The target is an actinomycete RimI-like enzyme, named for its resemblance to the acetylase of ribosomal protein S18.

Target sequence: MDADVAIVPMGLGHLRQVLDLGHQVFDTGTKPYTSWSLTSVAEHLDSPDNACWVALDSDRVVGFVLGSMEFELRDDWGYLEWIAVAPDMQGHGIAGRLVEACSAALFARGARRIVTDVESSNTASATLMTRRGFHPAATVTLFVRPNPNDPDAADDAALPPIAPGTKRDLIRRGRLAGDGRGTR

The starting design is a 69-residue minibinder: MKRFNSRRLSKEDVEEILEIVRERGDDLEGQIIILKKLKNASDDEEILEIIEEVLEEFLEKFEEEKKRR

This is the structural model for those sequences.
């Protein structure tokens, strides 16, 4: 297997490949309140204290991690929010290296703990996080009430549940950029 | 290379990032953030003029969306 994969800080030159890889890996098309977007990446890059890394196989981004010091306005918690590895490069330890680079950066920035949220059905990510020293801490169930007067909403009962700990994505999708940042 | 791993963006890099920004038409917040970062990472006068023109376009769209809510 190719041991030449390098873990480097993410820059603007990696933007297209990070966006495309997230599109390939994240199942956000069936969860209308959780989306992989340009703003998802841009907000992480905007922070001077970000913990964003890419895994490079030559010029190809084969993995990334997006972390920040912004979890529910707690200034001593790190948040590992997005992590992906290209399907053809999984099983080679790349995700673990990304978690360690992100974690080291967040701890160096004063995080006393790092939070990550994993869907209960995502056994691979849960195994990865356990191996990297994360422990289960809480489980959140999001309850949904479809509008009974909307036939399309009544048929949405089969949608998969929202991943635990994803409240920040729901809140941030309602925020405006620029001078309108008075509200969460 | 120093700890800071950024390097000067080529004109091709800038054009690619501008293309990415235009492709994400419903994501004005992210578009503006990336354009501002691109402006700050560029030092070529011709490239900066292009970035500023594009940024002004998206800032106008943002102000129009604020008026419509």
């Amino acid at each position: 297997m190719d041991a030449d994969v390098a873990i480097v800080p993410m820059g603007l030159g990696h933007l297209r490949q990070v966006l495309d890889l997230g599109h390939q890996v994240f199942d956000t098309g069936t969860k209308p309140y959780t989306s992989w977007s340009l703003t998802s990446v841009a907000e992480h890059l905007d922070s001077p204290d970000n913990a964003c890394w890419v895994a490079l196989d030559s010029d190809r981004v084969v993995g990334f991690v997006l972390g920040s010091m912004e979890f529910e306005l707690r200034d001593d918690w790190g948040y590992l929010e997005w992590i992906a590895v290209a399907p053809d490069m999984q099983g080679h330890g790349i995700a673990g290296r990304l978690v360690e680079a992100c974690s080291a950066a967040l701890f160096a920035r004063g995080a006393r703990r790092i939070v990550t949220d994993v869907e209960s059905s995502n056994t691979a990510s849960a195994t990865l996080m356990t191996r990297r020293g994360f422990h289960p801490a809480a489980t959140v169930t999001l309850f949904v009430r479809p509008n009974p007067n909307d036939p399309d909403a009544a048929d949405d009962a089969a949608l998969p549940p929202i991943a635990p700990g994803t409240k920040r994505d729901l809140i941030r999708r309602g925020r405006l950029a620029g001078d309108g940042r008075g509200t969460r | 290379m120093k700890r800071f791993n950024s390097r000067r963006l080529s004109k091709e890099d800038v054009e690619e990032i501008l293309e990415i920004v235009r492709e994400r038409g419903d994501d004005l917040e992210g578009q503006i953030i990336i354009l501002k970062k691109l402006k700050n990472a560029s030092d070529d006068e011709e490239i900066l003029e292009i970035i500023e023109e594009v940024l002004e376009e998206f800032l106008e769209k943002f102000e129009e969306e604020k008026k419509r809510r």

The site is largely helical. One stretch of the target presents Leu12, Leu15 and Arg16, and another runs from the loop residue Ser37 through Leu38, Thr39 and Ala42 to Leu45 and Asp46. All structures and binding changes here are computed, not measured. Each round mutates the binder and compares it with the baseline, the best design so far.

## Round 1: Ile20Thr

With Ile20Thr, in the binder's first helix, computed binding goes up. Isoleucine packs against the target's Leu15 and Arg16. Threonine, also branched at its beta carbon, keeps both contacts and adds a hydrogen bond to Arg16, so it probably suits a spot where nonpolar and polar surfaces meet. This variant becomes the baseline.

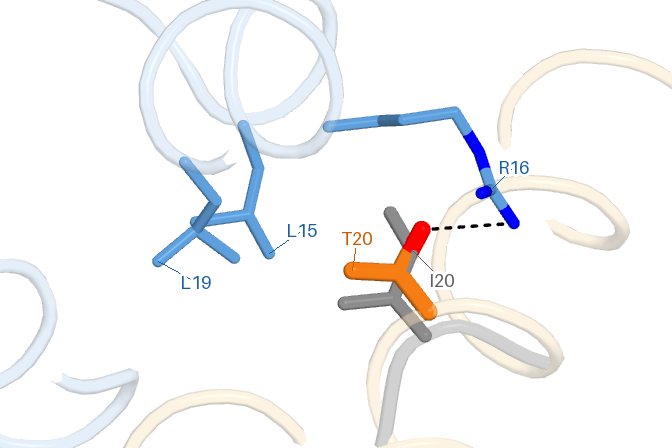
Ile20Thr, with the old side chain in gray, the new one in orange and the target's Leu15, Arg16 and Leu19 in blue. These views use one predicted model apiece and draw its polar contacts as dashes; the discussion ignores those that don't recur across predictions.

## Round 2: Leu9Phe/Glu16Ser

Leu9Phe/Glu16Ser leaves predicted affinity about the same. In a binder loop, phenylalanine takes over leucine's packing on target Leu12. In the first helix, serine gives up glutamate's salt bridge to target Arg16 and hardly reaches that residue. Either both mutations matter little or their effects cancel, and neither is kept.

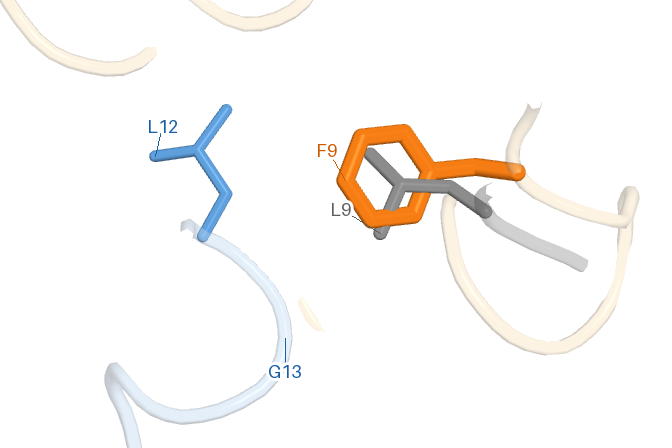
Leu9Phe beside the target's Leu12 and Gly13.

## Round 3: Asp26Trp/Ile33Tyr

The Asp26Trp/Ile33Tyr variant is predicted to bind far worse. The binder's loop residue Asp26 has no consistent target contact, whereas its Ile33, in the second helix, rests against target Ala42 and Asp46. With two large rings introduced, the complex cannot be modelled reliably. Crowding is plausible, but either mutation could be responsible, and the baseline stands.

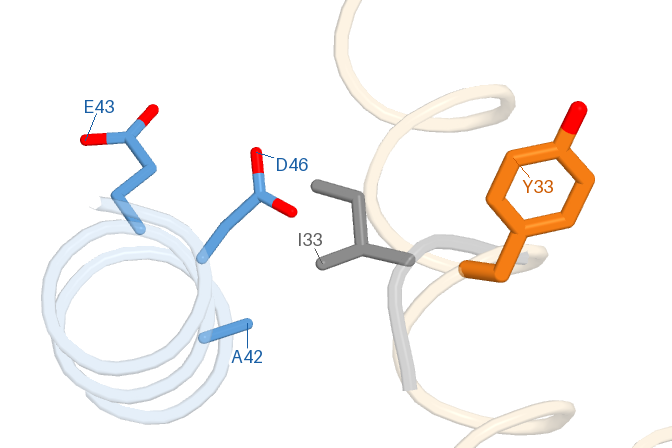
Ile33Tyr near the target's Ala42, Glu43 and Asp46.

## Round 4: Leu9Phe

On its own, Leu9Phe makes no real difference to computed binding. The binder shifts, but the ring packs on target Leu12 as leucine does, and the mutation is set aside. This suggests that the salt bridge lost in round 2 is also worth little.

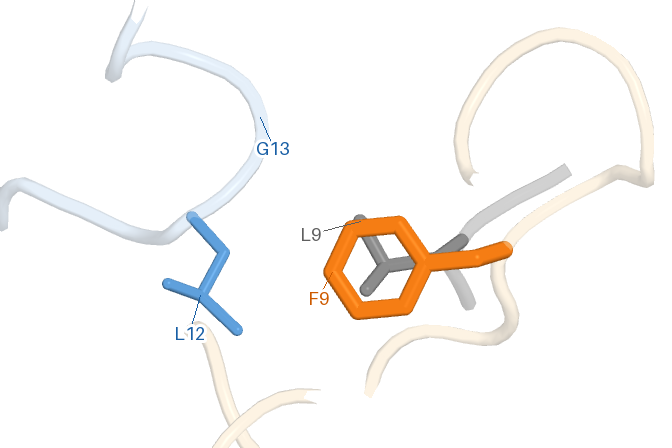
Leu9Phe with the target's Leu12 and Gly13.

## Round 5: Leu38Arg

Predicted affinity is far lower with Leu38Arg, in the binder's second helix. The original leucine packs on target Leu12, while the arginine variant has no dependable placement on the target. A long, charged side chain probably cannot substitute in this hydrophobic contact, and it might also disturb the binder's own packing. Leucine stays.

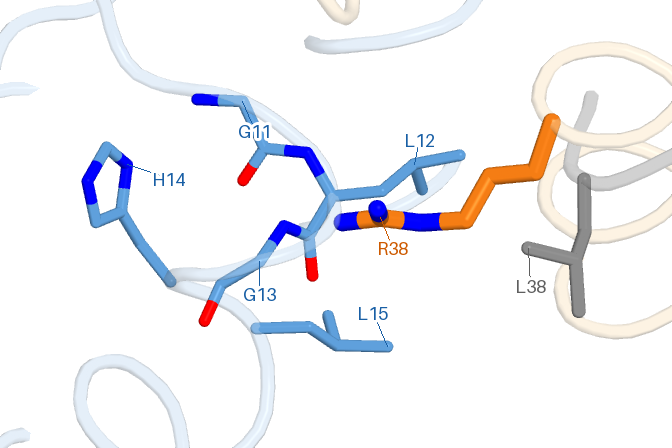
Leu38Arg, laid onto the earlier design's pose, near target residues Gly11 to Leu15.

## Round 6: Arg3Ile/Ile33Lys

Computed binding goes down with Arg3Ile/Ile33Lys. Binder position 3, in a loop, makes no steady target contact in either form. Lys33 still packs on target Ala42 but trades packing on Asp46 for a salt bridge, and binder Phe4 loses contact with target Pro9. The new charge pair may not repay the cost of stripping water from lysine, although the two mutations cannot be separated. Both are dropped.

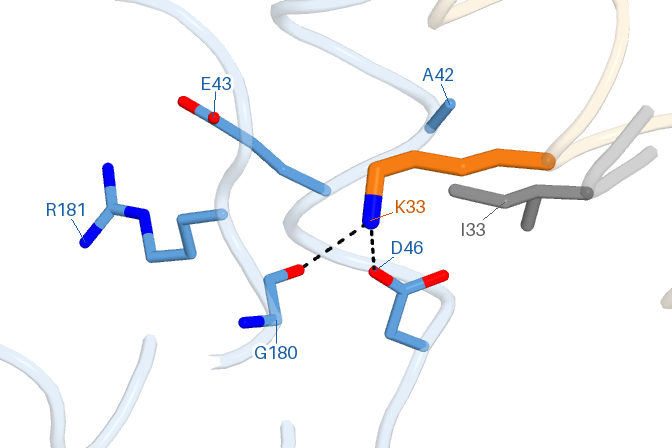
Ile33Lys with the target's Ala42, Glu43 and Asp46.

## Round 7: Thr20Gln/Gly30Ser

Thr20Gln/Gly30Ser is predicted to bind much worse and is discarded. Gln20 still packs on target Arg16 but loses threonine's hydrogen bond and its contact with target Leu15. In the second helix, Gly30 bonds to target Thr39 through its backbone, and serine both bonds to and packs on that residue.

The binder moves. Its Asp26 gains hydrogen bonds to target Ser37 and Thr39, but its Arg24 and Asp27 lose contacts with target Leu38, and its Phe4 leaves target Pro9. Either a longer side chain at 20 or added bulk at 30 could spoil a close fit.

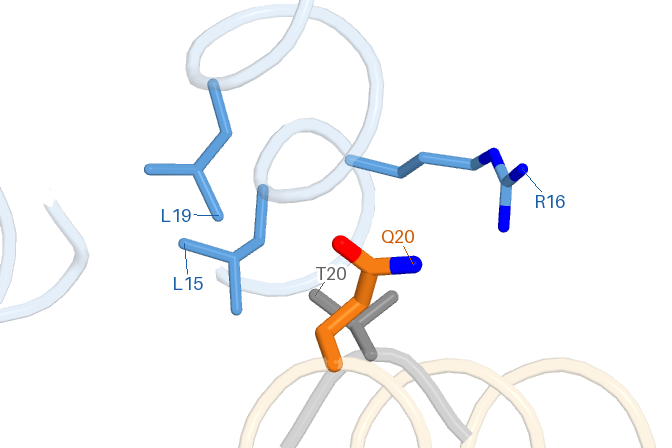
Thr20Gln beside the target's Leu15, Arg16 and Leu19.

## Round 8: Arg24Tyr

Predicted affinity is higher with Arg24Tyr, in the loop after the binder's first helix. Arginine packs on the target's Leu19 and Leu38 and forms a salt bridge with its Asp20. Tyrosine gives up the bridge, keeps both leucine contacts, and adds packing and a hydrogen bond to target His23. A broad ring with a polar tip seems well matched to two leucines and a histidine.

The gain comes despite the loss of binder Glu16's bridge to target Arg16, Phe4's packing on target Pro9 and Ile34's on target Leu38. Tyr24 joins Thr20 in the baseline.

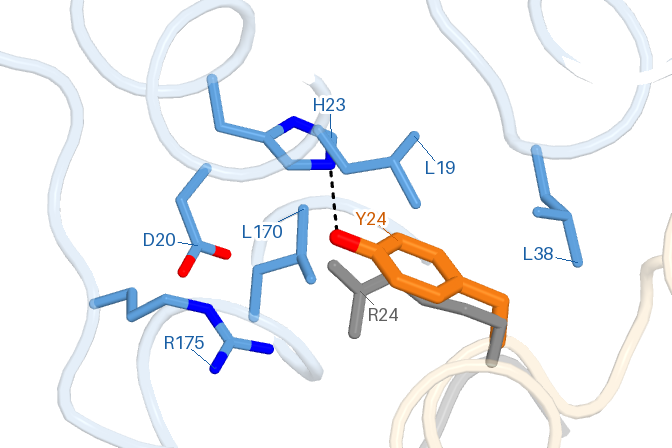
Arg24Tyr among the target's Leu19, Asp20, His23 and Leu38.

## Round 9: Thr20Val/Lys37Arg

With Thr20Val/Lys37Arg, computed binding goes down. Valine has threonine's shape and keeps its packing, but cannot hydrogen-bond to target Arg16. In the second helix, Arg37 retains lysine's contact with target Leu12 and its bond to the Leu45 backbone, yet stops packing on Leu45 and Asp46. Either loss could matter. The binder shifts and regains a few contacts elsewhere, evidently too little to compensate, so the baseline holds.

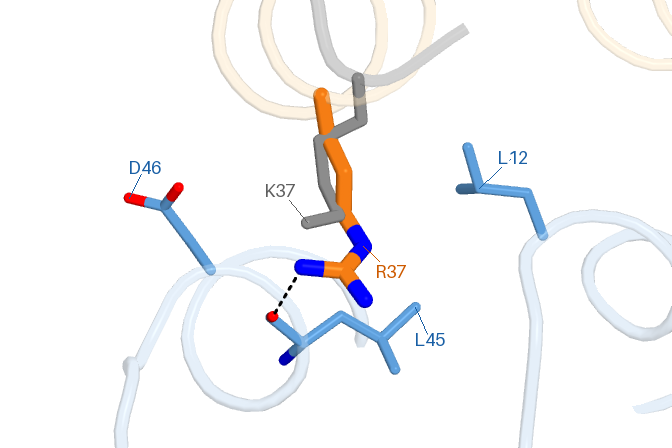
Lys37Arg with the target's Leu12, Leu45 and Asp46.

## Round 10: Leu9Ile

Leu9Ile leaves computed binding essentially unchanged and is not adopted. Isoleucine only grazes target Leu12, while a shift brings binder Glu29 against target Thr39. Position 9 appears to tolerate several large hydrophobic shapes.

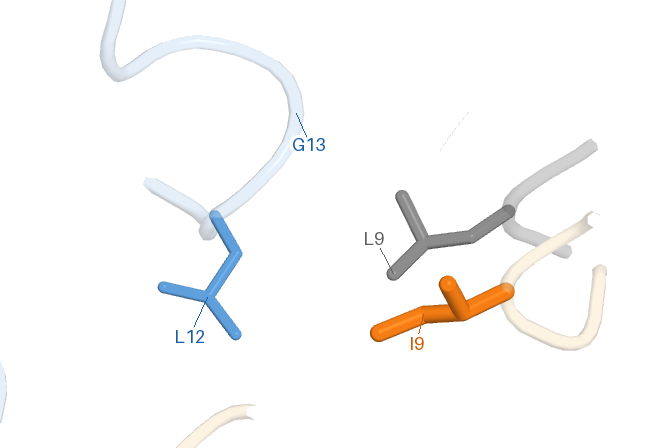
Leu9Ile near the target's Leu12 and Gly13.

## Round 11: Glu23Asp

Predicted affinity holds steady with Glu23Asp, in the binder's first helix. Aspartate is one carbon shorter but preserves the salt bridge to target Arg16, whose flexible side chain can presumably meet either acid. The baseline keeps glutamate.

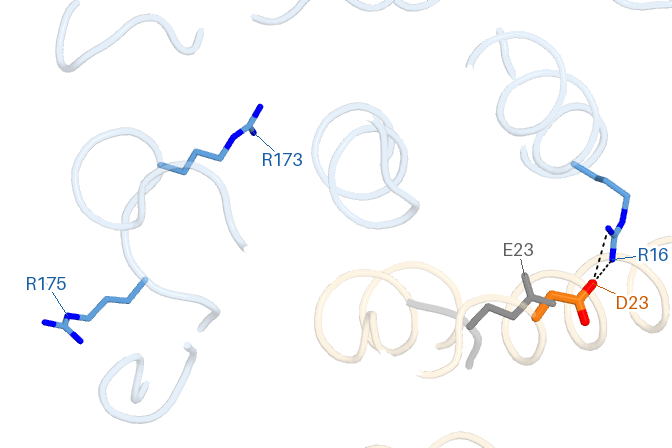
Glu23Asp with the target's Arg16, Arg173 and Arg175.

## Round 12: Ile17Val/Glu19Arg

The first-helix pair Ile17Val/Glu19Arg is predicted to bind about as well as the baseline. Valine maintains the packing on target Leu12. Glu19 only brushes target Arg16, and its replacement makes no steady contact, which may explain why a like charge is tolerated. As the binder shifts, its Glu16 regains the bridge to Arg16 and its Ile34 returns to target Leu38. Neither mutation is kept.

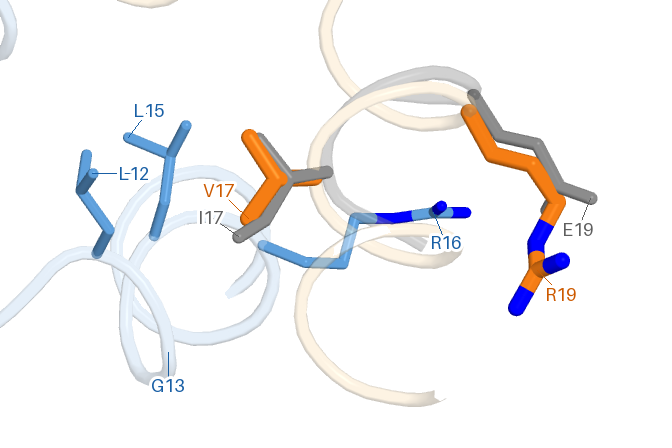
Ile17Val/Glu19Arg near the target's Leu12, Gly13, Leu15 and Arg16.

## Round 13: Leu9Ala/Glu16Tyr

Leu9Ala/Glu16Tyr lowers predicted affinity and is not carried forward. Alanine no longer reaches target Leu12, while tyrosine packs on target Arg16 as glutamate does. The binder moves, bringing its Phe4 onto target Leu12 and Gly13 and taking its Lys37 off Leu12. Position 9 may need some bulk, but the tyrosine could also be the cause.

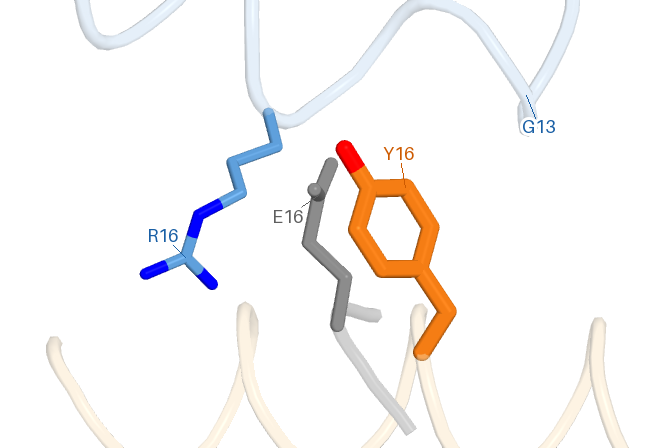
Glu16Tyr beside the target's Gly13 and Arg16.

## Round 14: Glu23Leu

Computed binding is little changed by Glu23Leu, which is not retained. Leucine loses the salt bridge and scarcely touches target Arg16, and in the shifted complex binder Thr20 loses its hydrogen bond as well. The contacts do not explain why this costs so little, but they caution against treating any one polar bond to Arg16 as essential.

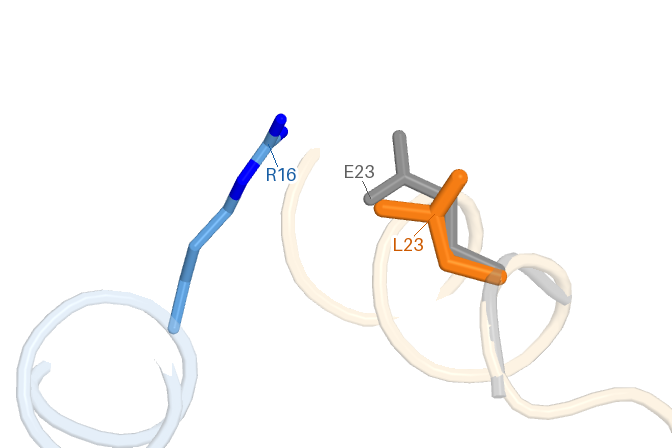
Glu23Leu near the target's Arg16, with the old binder laid onto the new pose.

## Round 15: Lys37Leu/Ile51Val

Lys37Leu/Ile51Val is predicted to bind better. Leucine keeps lysine's packing on the target's Leu12, Leu45 and Asp46 while giving up the hydrogen bond to the Leu45 backbone, and binder Ile34 regains target Leu38. An uncharged side chain plausibly sits more comfortably between two leucines. Position 51, in the third helix, has no steady target contact before or after, though an indirect contribution cannot be excluded. Both mutations are kept.

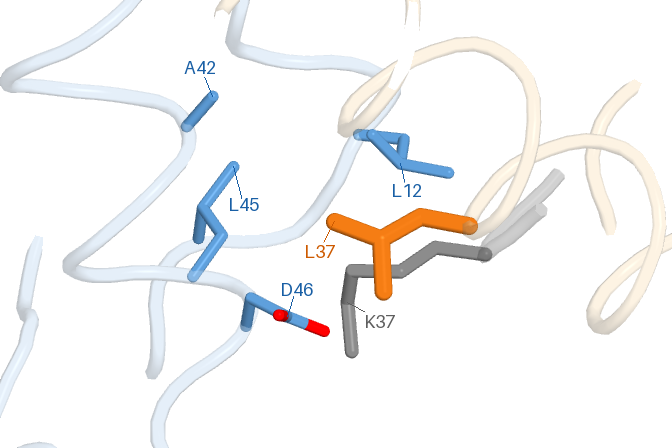
Lys37Leu with the target's Leu12, Ala42, Leu45 and Asp46.

## What the target asks of a binder

The best design carries Ile20Thr/Arg24Tyr/Lys37Leu/Ile51Val. Its interface is modelled with confidence, and its predicted affinity is far higher than that of the starting design.

Final sequence: MKRFNSRRLSKEDVEEILETVREYGDDLEGQIIILKLLKNASDDEEILEIVEEVLEEFLEKFEEEKKRR

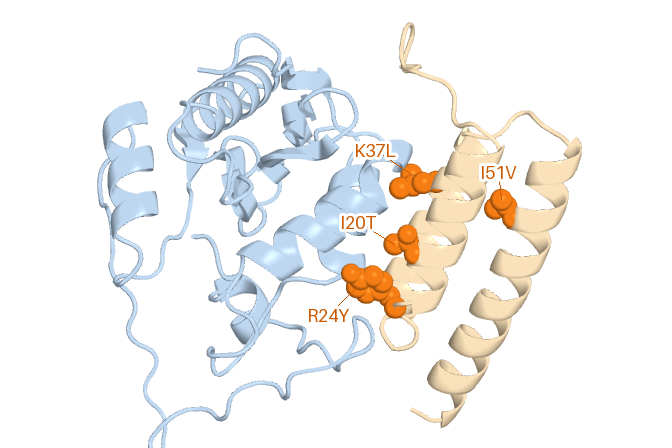
The final complex, with the target in pale blue, the binder in pale orange and the side chains that differ from the start as orange spheres.

The predictions favor hydrophobic coverage of the target's Leu12, Leu15, Ala42 and Leu45, supplied by aliphatic side chains at binder positions 17, 33, 34, 37 and 38 and a sizeable nonpolar one at 9. Where the surface is mixed, they favor residues that both pack and hydrogen-bond: a small threonine at 20 against target Leu15 and Arg16, and tyrosine at 24 against target Leu19, His23 and Leu38. Binder Asp27, never mutated, and Gly30 supply hydrogen bonds around target Leu38 and Thr39.

Individual salt bridges to target Arg16 appear dispensable. The clearest thing to avoid is arginine at binder position 38. On the weaker evidence of paired mutations, the predictions also disfavor tyrosine or lysine at 33, a side chain at 30, replacing Thr20 with glutamine or valine, and shrinking position 9 to alanine.